Designing a nanobody against a DUF3572 domain-containing protein from Hyphomicrobiaceae

Target sequence: MSRLKPERITSDNAEAIALEALGFLADDPQRLSRFLSLTGMEPVHLRATAKTREFQDAVLEYMLGDESLLLMFCQDAGIDPMAIASAHALLNGNR

Starting nanobody: QVQLQESGGGLVQPGGSLRLSCAASGRTPRHQAMGWFRQAPGKGREFVASIYRVIGLPDYTDSVKGRFTISRDNAKNTMYLQMNNLKPEDTATYYCARPRRFAPPGSVDGVDHWGQGTQVTVSS

Structure prediction before any mutation:
Amino acid sequence: MSRLKPERITSDNAEAIALEALGFLADDPQRLSRFLSLTGMEPVHLRATAKTREFQDAVLEYMLGDESLLLMFCQDAGIDPMAIASAHALLNGNR
Amino acid sequence: QVQLQESGGGLVQPGGSLRLSCAASGRTPRHQAMGWFRQAPGKGREFVASIYRVIGLPDYTDSVKGRFTISRDNAKNTMYLQMNNLKPEDTATYYCARPRRFAPPGSVDGVDHWGQGTQVTVSS
Repeated sequence: MSRLKPERITSDNAEAIALEALGFLADDPQRLSRFLSLTGMEPVHLRATAKTREFQDAVLEYMLGDESLLLMFCQDAGIDPMAIASAHALLNGNR
Repeated sequence: QVQLQESGGGLVQPGGSLRLSCAASGRTPRHQAMGWFRQAPGKGREFVASIYRVIGLPDYTDSVKGRFTISRDNAKNTMYLQMNNLKPEDTATYYCARPRRFAPPGSVDGVDHWGQGTQVTVSS
């Protein structure tokens, strides 16, 4: 099985992972609404902020905080959940 | 198995416009980006524009910003590149491309599948 593993994560992968995770959230209106509500983000600002490191970090942090959602995304995407944690760490690495 | 078919290329004068289409057949990842690349004679392929399937978020190489617009019609599984104010420097074969899952959409090395290409020639 060819899963994306944590040791292959770079800052470019991390962005792509975050944006594909956002796509997964946006594909279901209830998932998206809950994400926006819990992060305090207005839908109109998604486009303006989606490419920022802070937003991408927030998407991955949200996913990591909900094990059921995380595992659902990772099974669908063919990615190791530890790779999500690695991507989050990279986006958050200046802290 | 994915197939990508470009159309809409042609000969146009400087300042003119063209609209390229990329029809995808077969299975495509729902949340992945798709992109346009181009190759001028004697040069490597370079990134032009990308868009994510669900969330959009168009991205462009600097030389085409403000002149080119990428868009999608997900129902038709089709991506478009509207090219306005064309310049001789835009002359190239234009390819649509599908990146591997989680590959950066602007990376040639990350492309999983290429279309056959459509020629755009900007000449007076």

The site on the target is mostly helical. It combines hydrophobic residues, including Leu19, Leu22, Phe24 and Phe73, with acidic Glu20, Asp27 and Asp76 and basic Arg47 and Lys51. The nanobody meets it through its loops CDR1, CDR2 and CDR3. Numbering is sequential along each chain and follows no antibody scheme.

None of these binders has been made or tested, and all structures and binding effects are computed. Every mutation is in the binder. Each mutant is built from and compared with the reference, the best design so far, which is initially the starting nanobody.

1. Problem: Phe102 in CDR3 touches target Leu4, Ile17, Glu20, Phe73, Ala77 and Ile79, and its backbone hydrogen-bonds to Asn13 and Glu20. Is F102I worth synthesizing for tighter binding? Solution: Probably not; predicted binding is about the same, and the reference stays. Isoleucine keeps target Ile17, Ile79 and the Asn13 bond and reaches Glu7, which also forms a salt bridge with binder Arg100. The aromatic ring appears dispensable.

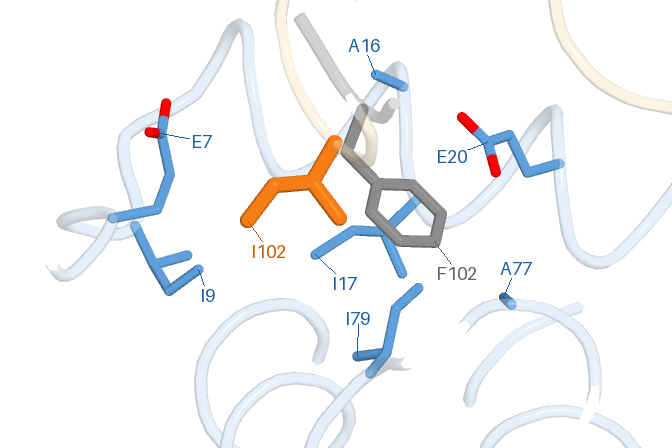
F102I, with the old side chain gray, the new one orange, and target residues including Glu7, Ile17 and Ile79 blue. These views use one predicted model apiece and draw its polar contacts as dashes; the text counts only contacts that most of the models share.

2. Problem: Val54 in CDR2 rests against target Gly23 and Ala26. State how V54D alters the interaction. Solution: It leaves the predicted interaction essentially unaltered and is not adopted. The aspartate lies near target Asp27, a like charge, while binder His31 gains a hydrogen bond to the target's Gly23 backbone. These effects may cancel.

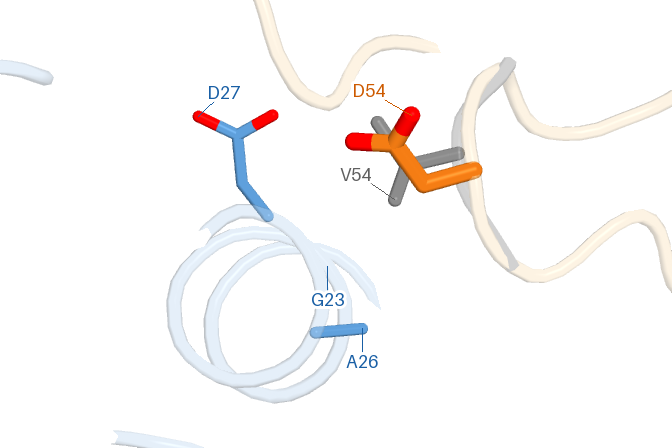
V54D beside target Gly23, Ala26 and Asp27.

3. Problem: Pro58 in CDR2 has no steady contact, while Arg101 in CDR3 touches target Ala77 and forms a salt bridge with Glu20. After P58Y and R101Q, does the binder bind more or less avidly? Solution: Apparently neither, by prediction, so the reference stands. Gln101 retains only target Ala77. The backbones of binder Tyr58 and Ile55 bond to target Lys51 and Arg47 respectively, and binder Arg72 nears the like-charged Arg47. Gains may offset losses, but neither mutation is isolated.

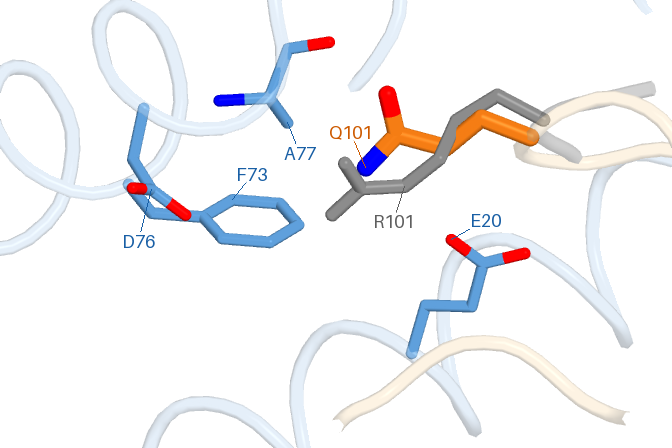
R101Q with target Glu20, Phe73, Asp76 and Ala77.

4. Problem: Ile55 in CDR2 nestles against target Leu19 and Leu22. Does I55S improve complementarity at the interface? Solution: No, predicted binding worsens greatly, and the mutant is dropped. It cannot be placed reliably on the target, so its contacts are unknown. A small polar serine probably cannot cover the leucines as isoleucine does.

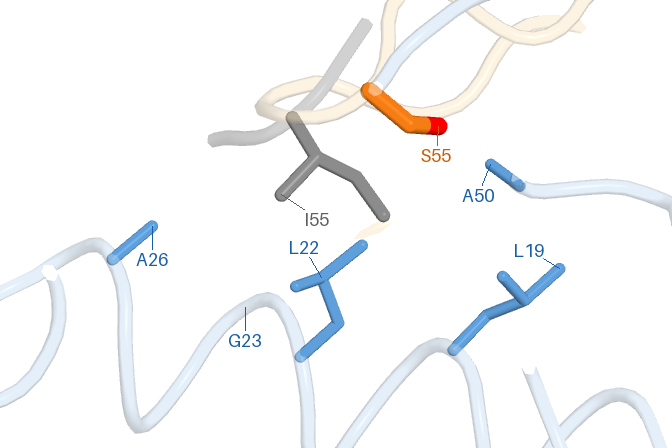
I55S with target Leu19, Leu22 and Ala26.

5. Problem: Binder Phe102 lies among target Leu4, Ile17, Phe73, Ala77 and Ile79. Could F102Y cost the binder some of its grip? Solution: No, the modelled grip stays about as before, as does the reference. Tyrosine keeps target Leu4, Ile17, Ile79 and the Asn13 bond, and trades Glu20, Phe73 and Ala77 for a hydrogen bond to the Asp80 backbone. The exact packing here seems to matter little.

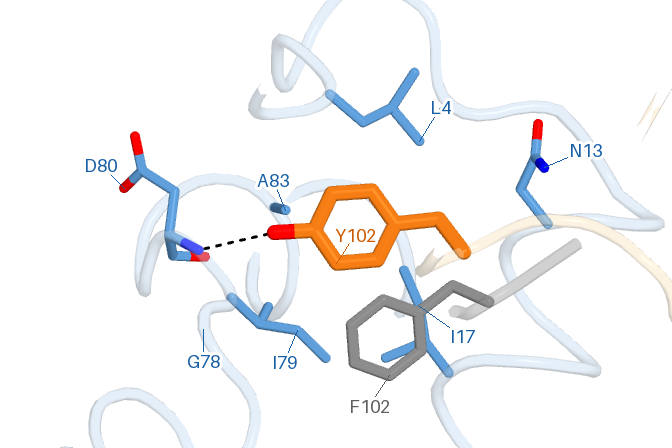
F102Y among target Leu4, Ile17, Ile79 and Asp80.

6. Problem: V54W puts a large ring where binder Val54 meets target Gly23 and Ala26. Keep or toss, binding-wise? Solution: Toss; predicted binding worsens. Tryptophan lies against target Ala26 and Asp27 and hydrogen-bonds to the Ala26 backbone, but leaves Gly23. These contacts do not clearly explain the decline, though the ring may be too bulky so near the helix.

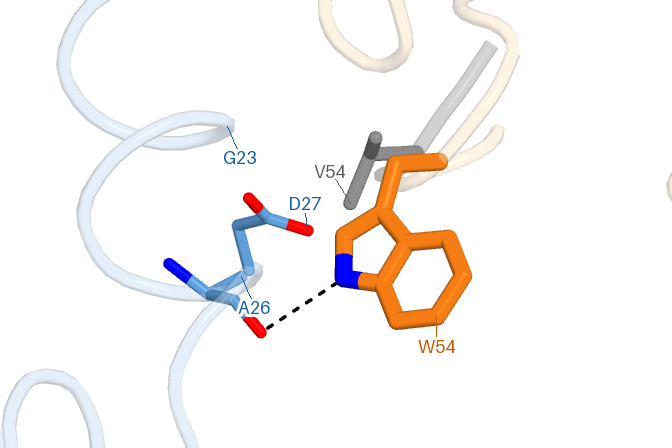
V54W beside target Gly23, Ala26 and Asp27.

7. Problem: Tyr52 in CDR2 leans on target Leu19, and binder Phe102 on the patch around target Ile17 and Ile79. Is Y52K with F102Y worth synthesizing for tighter binding? Solution: No, it is predicted to bind far worse. No trustworthy bound arrangement emerges. Since F102Y alone is neutral, Y52K is the likely cause, perhaps because a flexible, charged lysine covers leucine poorly.

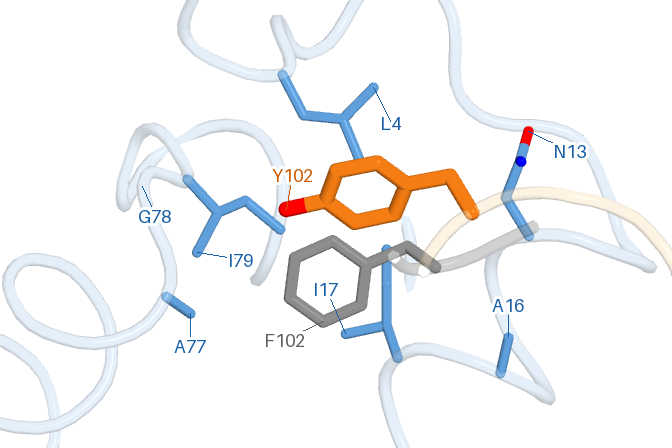
F102Y in the double mutant, laid onto the earlier design's pose, with target Leu4, Ile17 and Ile79.

8. Problem: Ala103 in CDR3 only grazes target Ala16. State how A103G alters the interaction. Solution: The computed interaction is about the same, and the reference is retained. Glycine brushes target Asn13 and Ala16. Binder Phe102 loses target Phe73 and its Glu20 hydrogen bond, while binder Arg101 exchanges packing against target Ala77 for a bond to its backbone. The methyl group seems to contribute little.

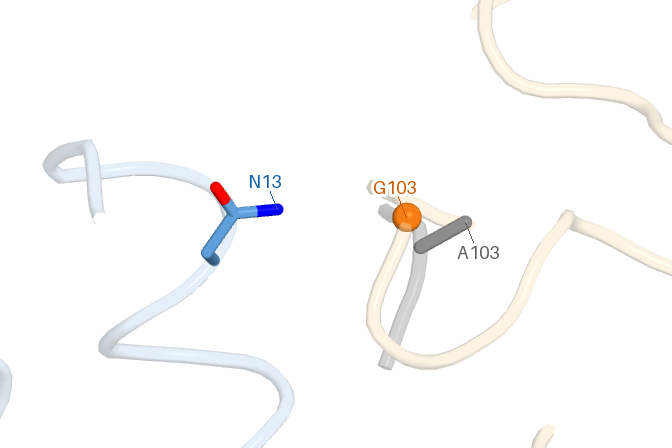
A103G near target Asn13.

9. Problem: Binder Tyr52 sits against target Leu19. After Y52N alone, does the binder bind more or less avidly? Solution: Much less avidly, the prediction suggests, so tyrosine stays. The mutant's position on the target is uncertain. Asparagine is uncharged, which points to loss of the ring as a problem shared with Y52K.

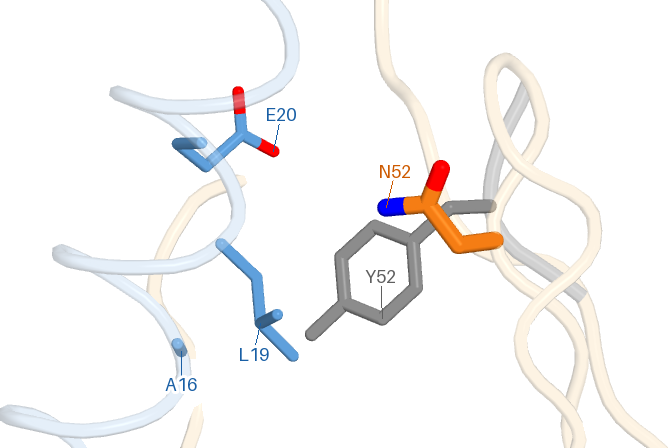
Y52N with target Ala16, Leu19 and Glu20.

10. Problem: Gln32 in CDR1 makes glancing contact with target Glu20. Does Q32R improve complementarity? Solution: No, predicted binding is essentially unchanged, and the mutation is left behind. Arginine finds no steady partner, although binder Arg30 gains packing against target Asp27. Placing a positive charge near an acid does not guarantee a salt bridge.

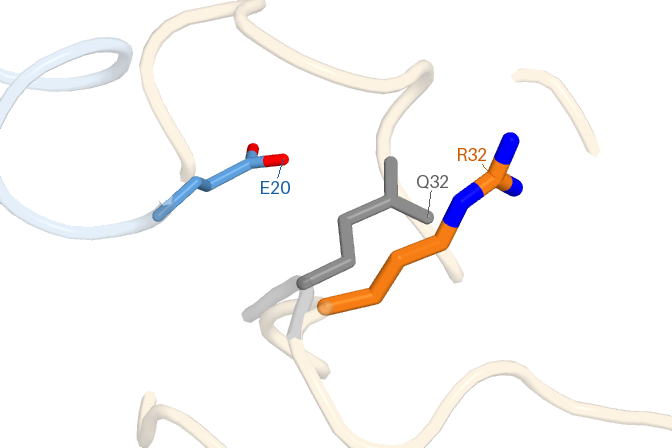
Q32R near target Glu20.

11. Problem: F102G removes the binder ring that touches target Leu4, Ile17, Glu20, Phe73, Ala77 and Ile79. Could it cost some grip? Solution: No, the predicted grip tightens, and this mutant becomes the reference. Glycine keeps the backbone hydrogen bonds to target Asn13 and Glu20. Binder Arg101 gains a salt bridge and a hydrogen bond with target Asp76, and the binder's Ile55 backbone bonds to target Arg47. Removing the side chain may let the loops settle better, which isoleucine and tyrosine would not allow.

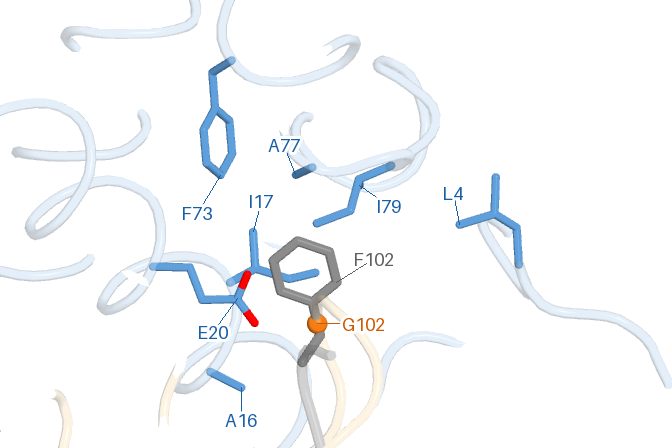
F102G with target Ile17, Glu20, Phe73 and Ile79.

12. Problem: Binder Ile55 now touches target Leu22 and bonds through its backbone to Arg47. Keep or toss I55D? Solution: Toss; computed binding worsens sharply. The complex is too uncertain to assign contacts. As with serine, hydrophobic surface is lost, and burying a carboxylate beside leucine is probably costly even with an arginine nearby.

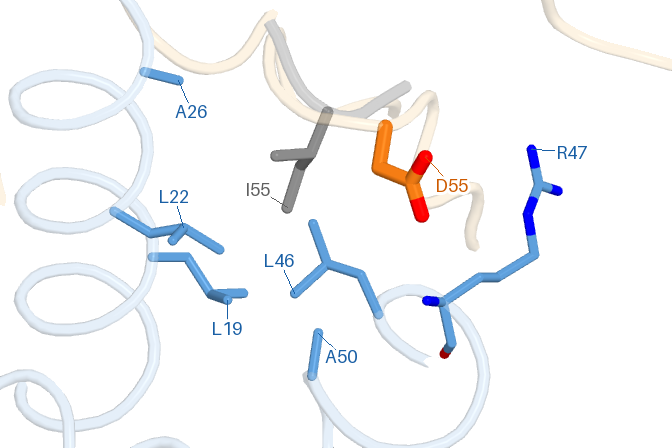
I55D with target Leu19, Leu22 and Arg47.

13. Problem: Binder Arg101 forms salt bridges with target Glu20 and Asp76, bonds to the Asp76 backbone and touches Ala77. Is R101K worth synthesizing for tighter binding? Solution: No, it is expected to bind worse. Lysine preserves the contacts with target Asp76 and Ala77 but loses Glu20. It may pay the cost of bringing a charge into the interface while compensating for it less fully than arginine.

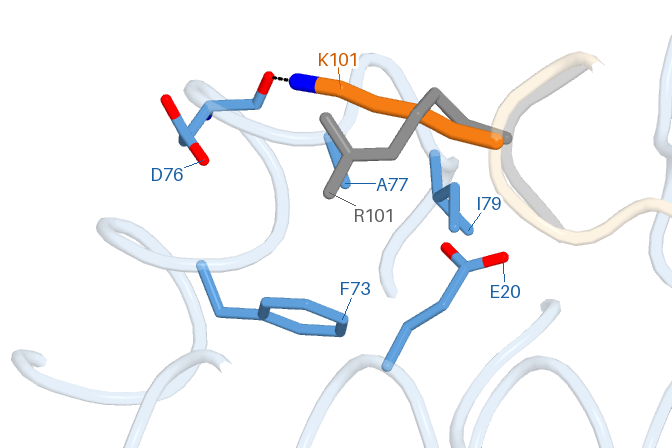
R101K with target Glu20, Asp76 and Ala77.

14. Problem: In CDR2, Ile55 contacts target Leu22 and Arg47, and binder Asp59 pairs with target Lys51. State how I55W with D59E alters the interaction. Solution: The predicted interaction is diminished, and neither mutation is kept. Tryptophan adds packing against target Leu46, Arg47 and Ala50, and glutamate preserves the salt bridge. Among other shifts, binder Arg53 pairs with target Asp27, but binder His31 loses target Gly23 and Phe24. The larger ring may displace the binder, although the two mutations' effects cannot be separated.

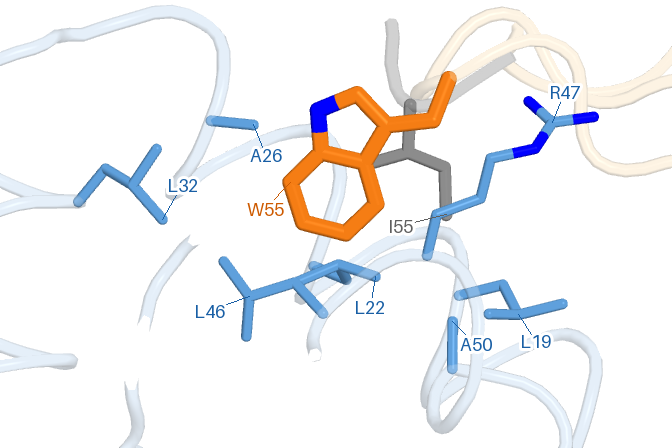
I55W among target Leu22, Leu46, Arg47 and Ala50.

15. Problem: Arg30 in CDR1 forms a salt bridge with target Asp27, while binder Tyr52 covers target Leu19. After R30T and Y52R, is binding more or less avid? Solution: Far less avid, by prediction, so the reference holds. No dependable model of the complex results. The earlier replacements of Tyr52 suggest that losing its ring could suffice, but removing the salt bridge may contribute.

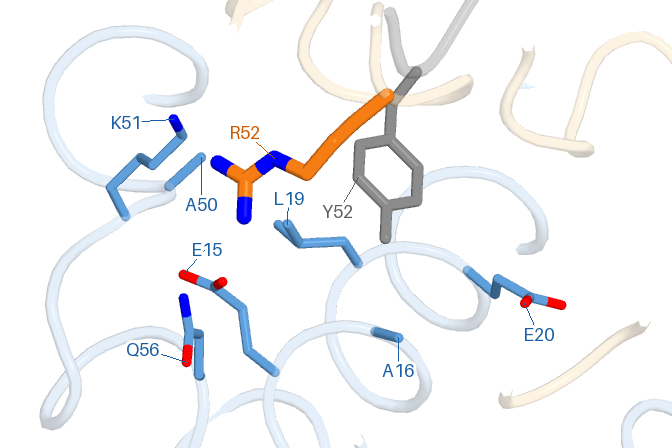
Y52R in the double mutant, laid onto the earlier design's pose, with target Glu15, Leu19 and Glu20.

16. Problem: Pro104 in CDR3 rests on target Asp12. Does P104L improve complementarity? Solution: No, modelled binding is much worse, and proline stays. Leucine touches target Asp12, Glu15 and Ala16, but binder Leu57 leaves target Leu19 and Lys51 for Arg47. Binder Val54 loses target Gly23, and binder Arg30 approaches the like-charged target Arg31. Proline's rigidity may hold CDR3 in a shape that lets the other loops fit.

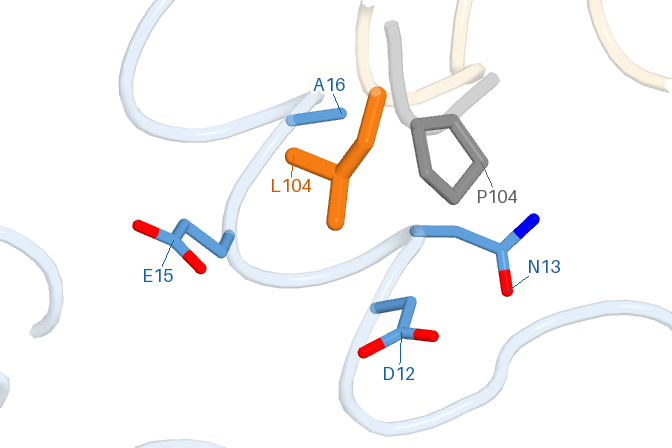
P104L with target Asp12, Glu15 and Ala16.

17. Problem: Binder Arg101 pairs with target Glu20 and Asp76 and touches Ala77. Could R101A cost the binder some grip? Solution: No, the computed grip tightens, and R101A joins F102G in the reference. Alanine gives up the salt bridges and touches target Ile79. Those bridges may scarcely repay the cost of dehydrating and ordering a long side chain. Alanine would avoid that cost, whereas lysine and glutamine would still bear some of it.

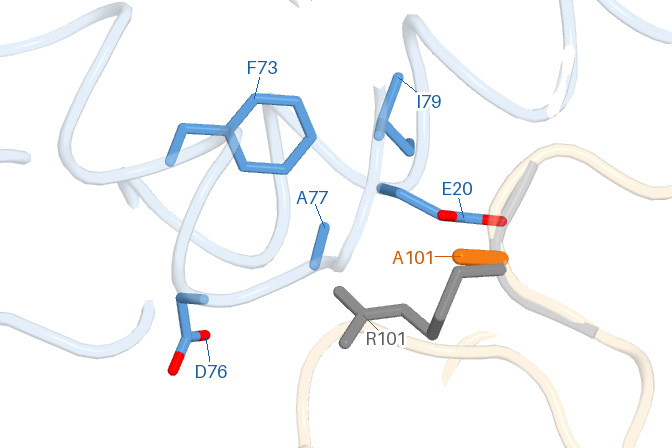
R101A with target Glu20, Asp76, Ala77 and Ile79.

18. Problem: Binder Tyr52 still meets target Leu19 in this reference. Keep or toss Y52D? Solution: Toss; predicted binding falls steeply. Aspartate makes no lasting contact. Although the binder's Gly56 backbone gains a bond to target Arg47, binder Val54, Ile55 and Leu57 lose target Asp27, Leu22 and Leu19 respectively. The tyrosine therefore seems to support packing across CDR2.

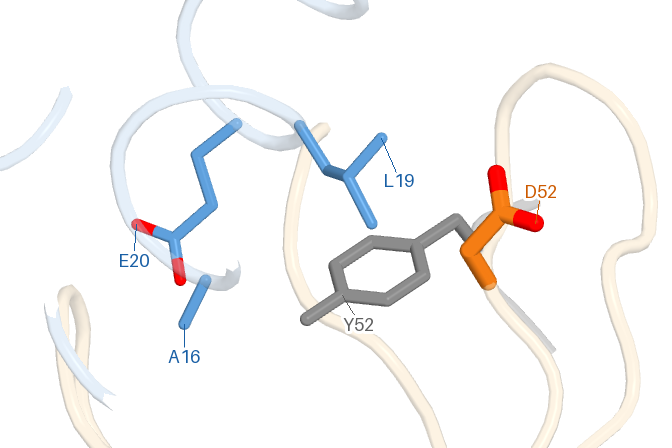
Y52D with target Ala16, Leu19 and Glu20.

19. Problem: His31 in CDR1 touches target Glu20, Gly23, Phe24, Asp76 and Ala77 and hydrogen-bonds to Asp76, while binder Gln32 skims target Glu20 and Ala77. Is H31Y with Q32L worth synthesizing for tighter binding? Solution: Yes, likely worth it; predicted binding improves, and both enter the reference. Tyrosine keeps the histidine's contacts, reaches target Phe73 and bonds to the backbones of Asp76 and Ala77. Leucine settles against target Glu20. Fuller packing between the helices plausibly helps, but neither mutation can be credited alone.

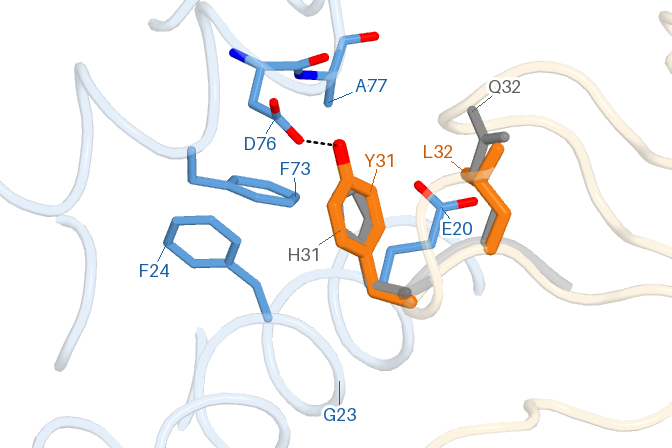
H31Y and Q32L with target Glu20, Phe24, Phe73 and Asp76.

The best design carries H31Y, Q32L, R101A and F102G. It is predicted to bind far better than the starting nanobody, and its interface is modelled with confidence.

Final nanobody: QVQLQESGGGLVQPGGSLRLSCAASGRTPRYLAMGWFRQAPGKGREFVASIYRVIGLPDYTDSVKGRFTISRDNAKNTMYLQMNNLKPEDTATYYCARPRAGAPPGSVDGVDHWGQGTQVTVSS

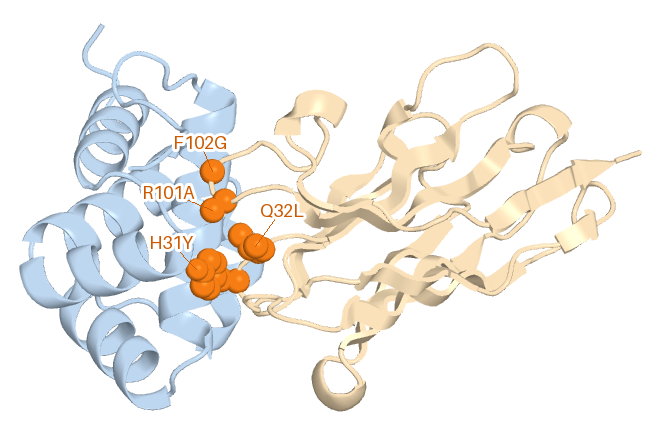
The final complex, with the target pale blue, the binder pale orange and side chains that differ from the start as orange spheres.

The predictions favor a binder that covers target Leu19 and Leu22 with hydrophobic CDR2 side chains: an aromatic Tyr52 and a medium-sized Ile55, accompanied by Leu57 and a compact Val54. In CDR1 they favor Tyr31 together with Leu32, the tyrosine reaching target Phe24 and Phe73 while making hydrogen bonds. In CDR3 they favor small residues, Ala101 and Gly102, with backbone bonds to target Asn13 and Glu20, and a retained Pro104. The final model also pairs binder Arg27, Arg30 and Asp59 with target Asp76, Asp27 and Lys51 respectively, though no mutant isolates the value of those salt bridges.

The predictions disfavor charged or small polar residues at binder positions 52 and 55, tryptophan at 54 and possibly 55, lysine at 101 and leucine at 104. Extra contacts at one position seem worth having only when the other loops stay seated on the target.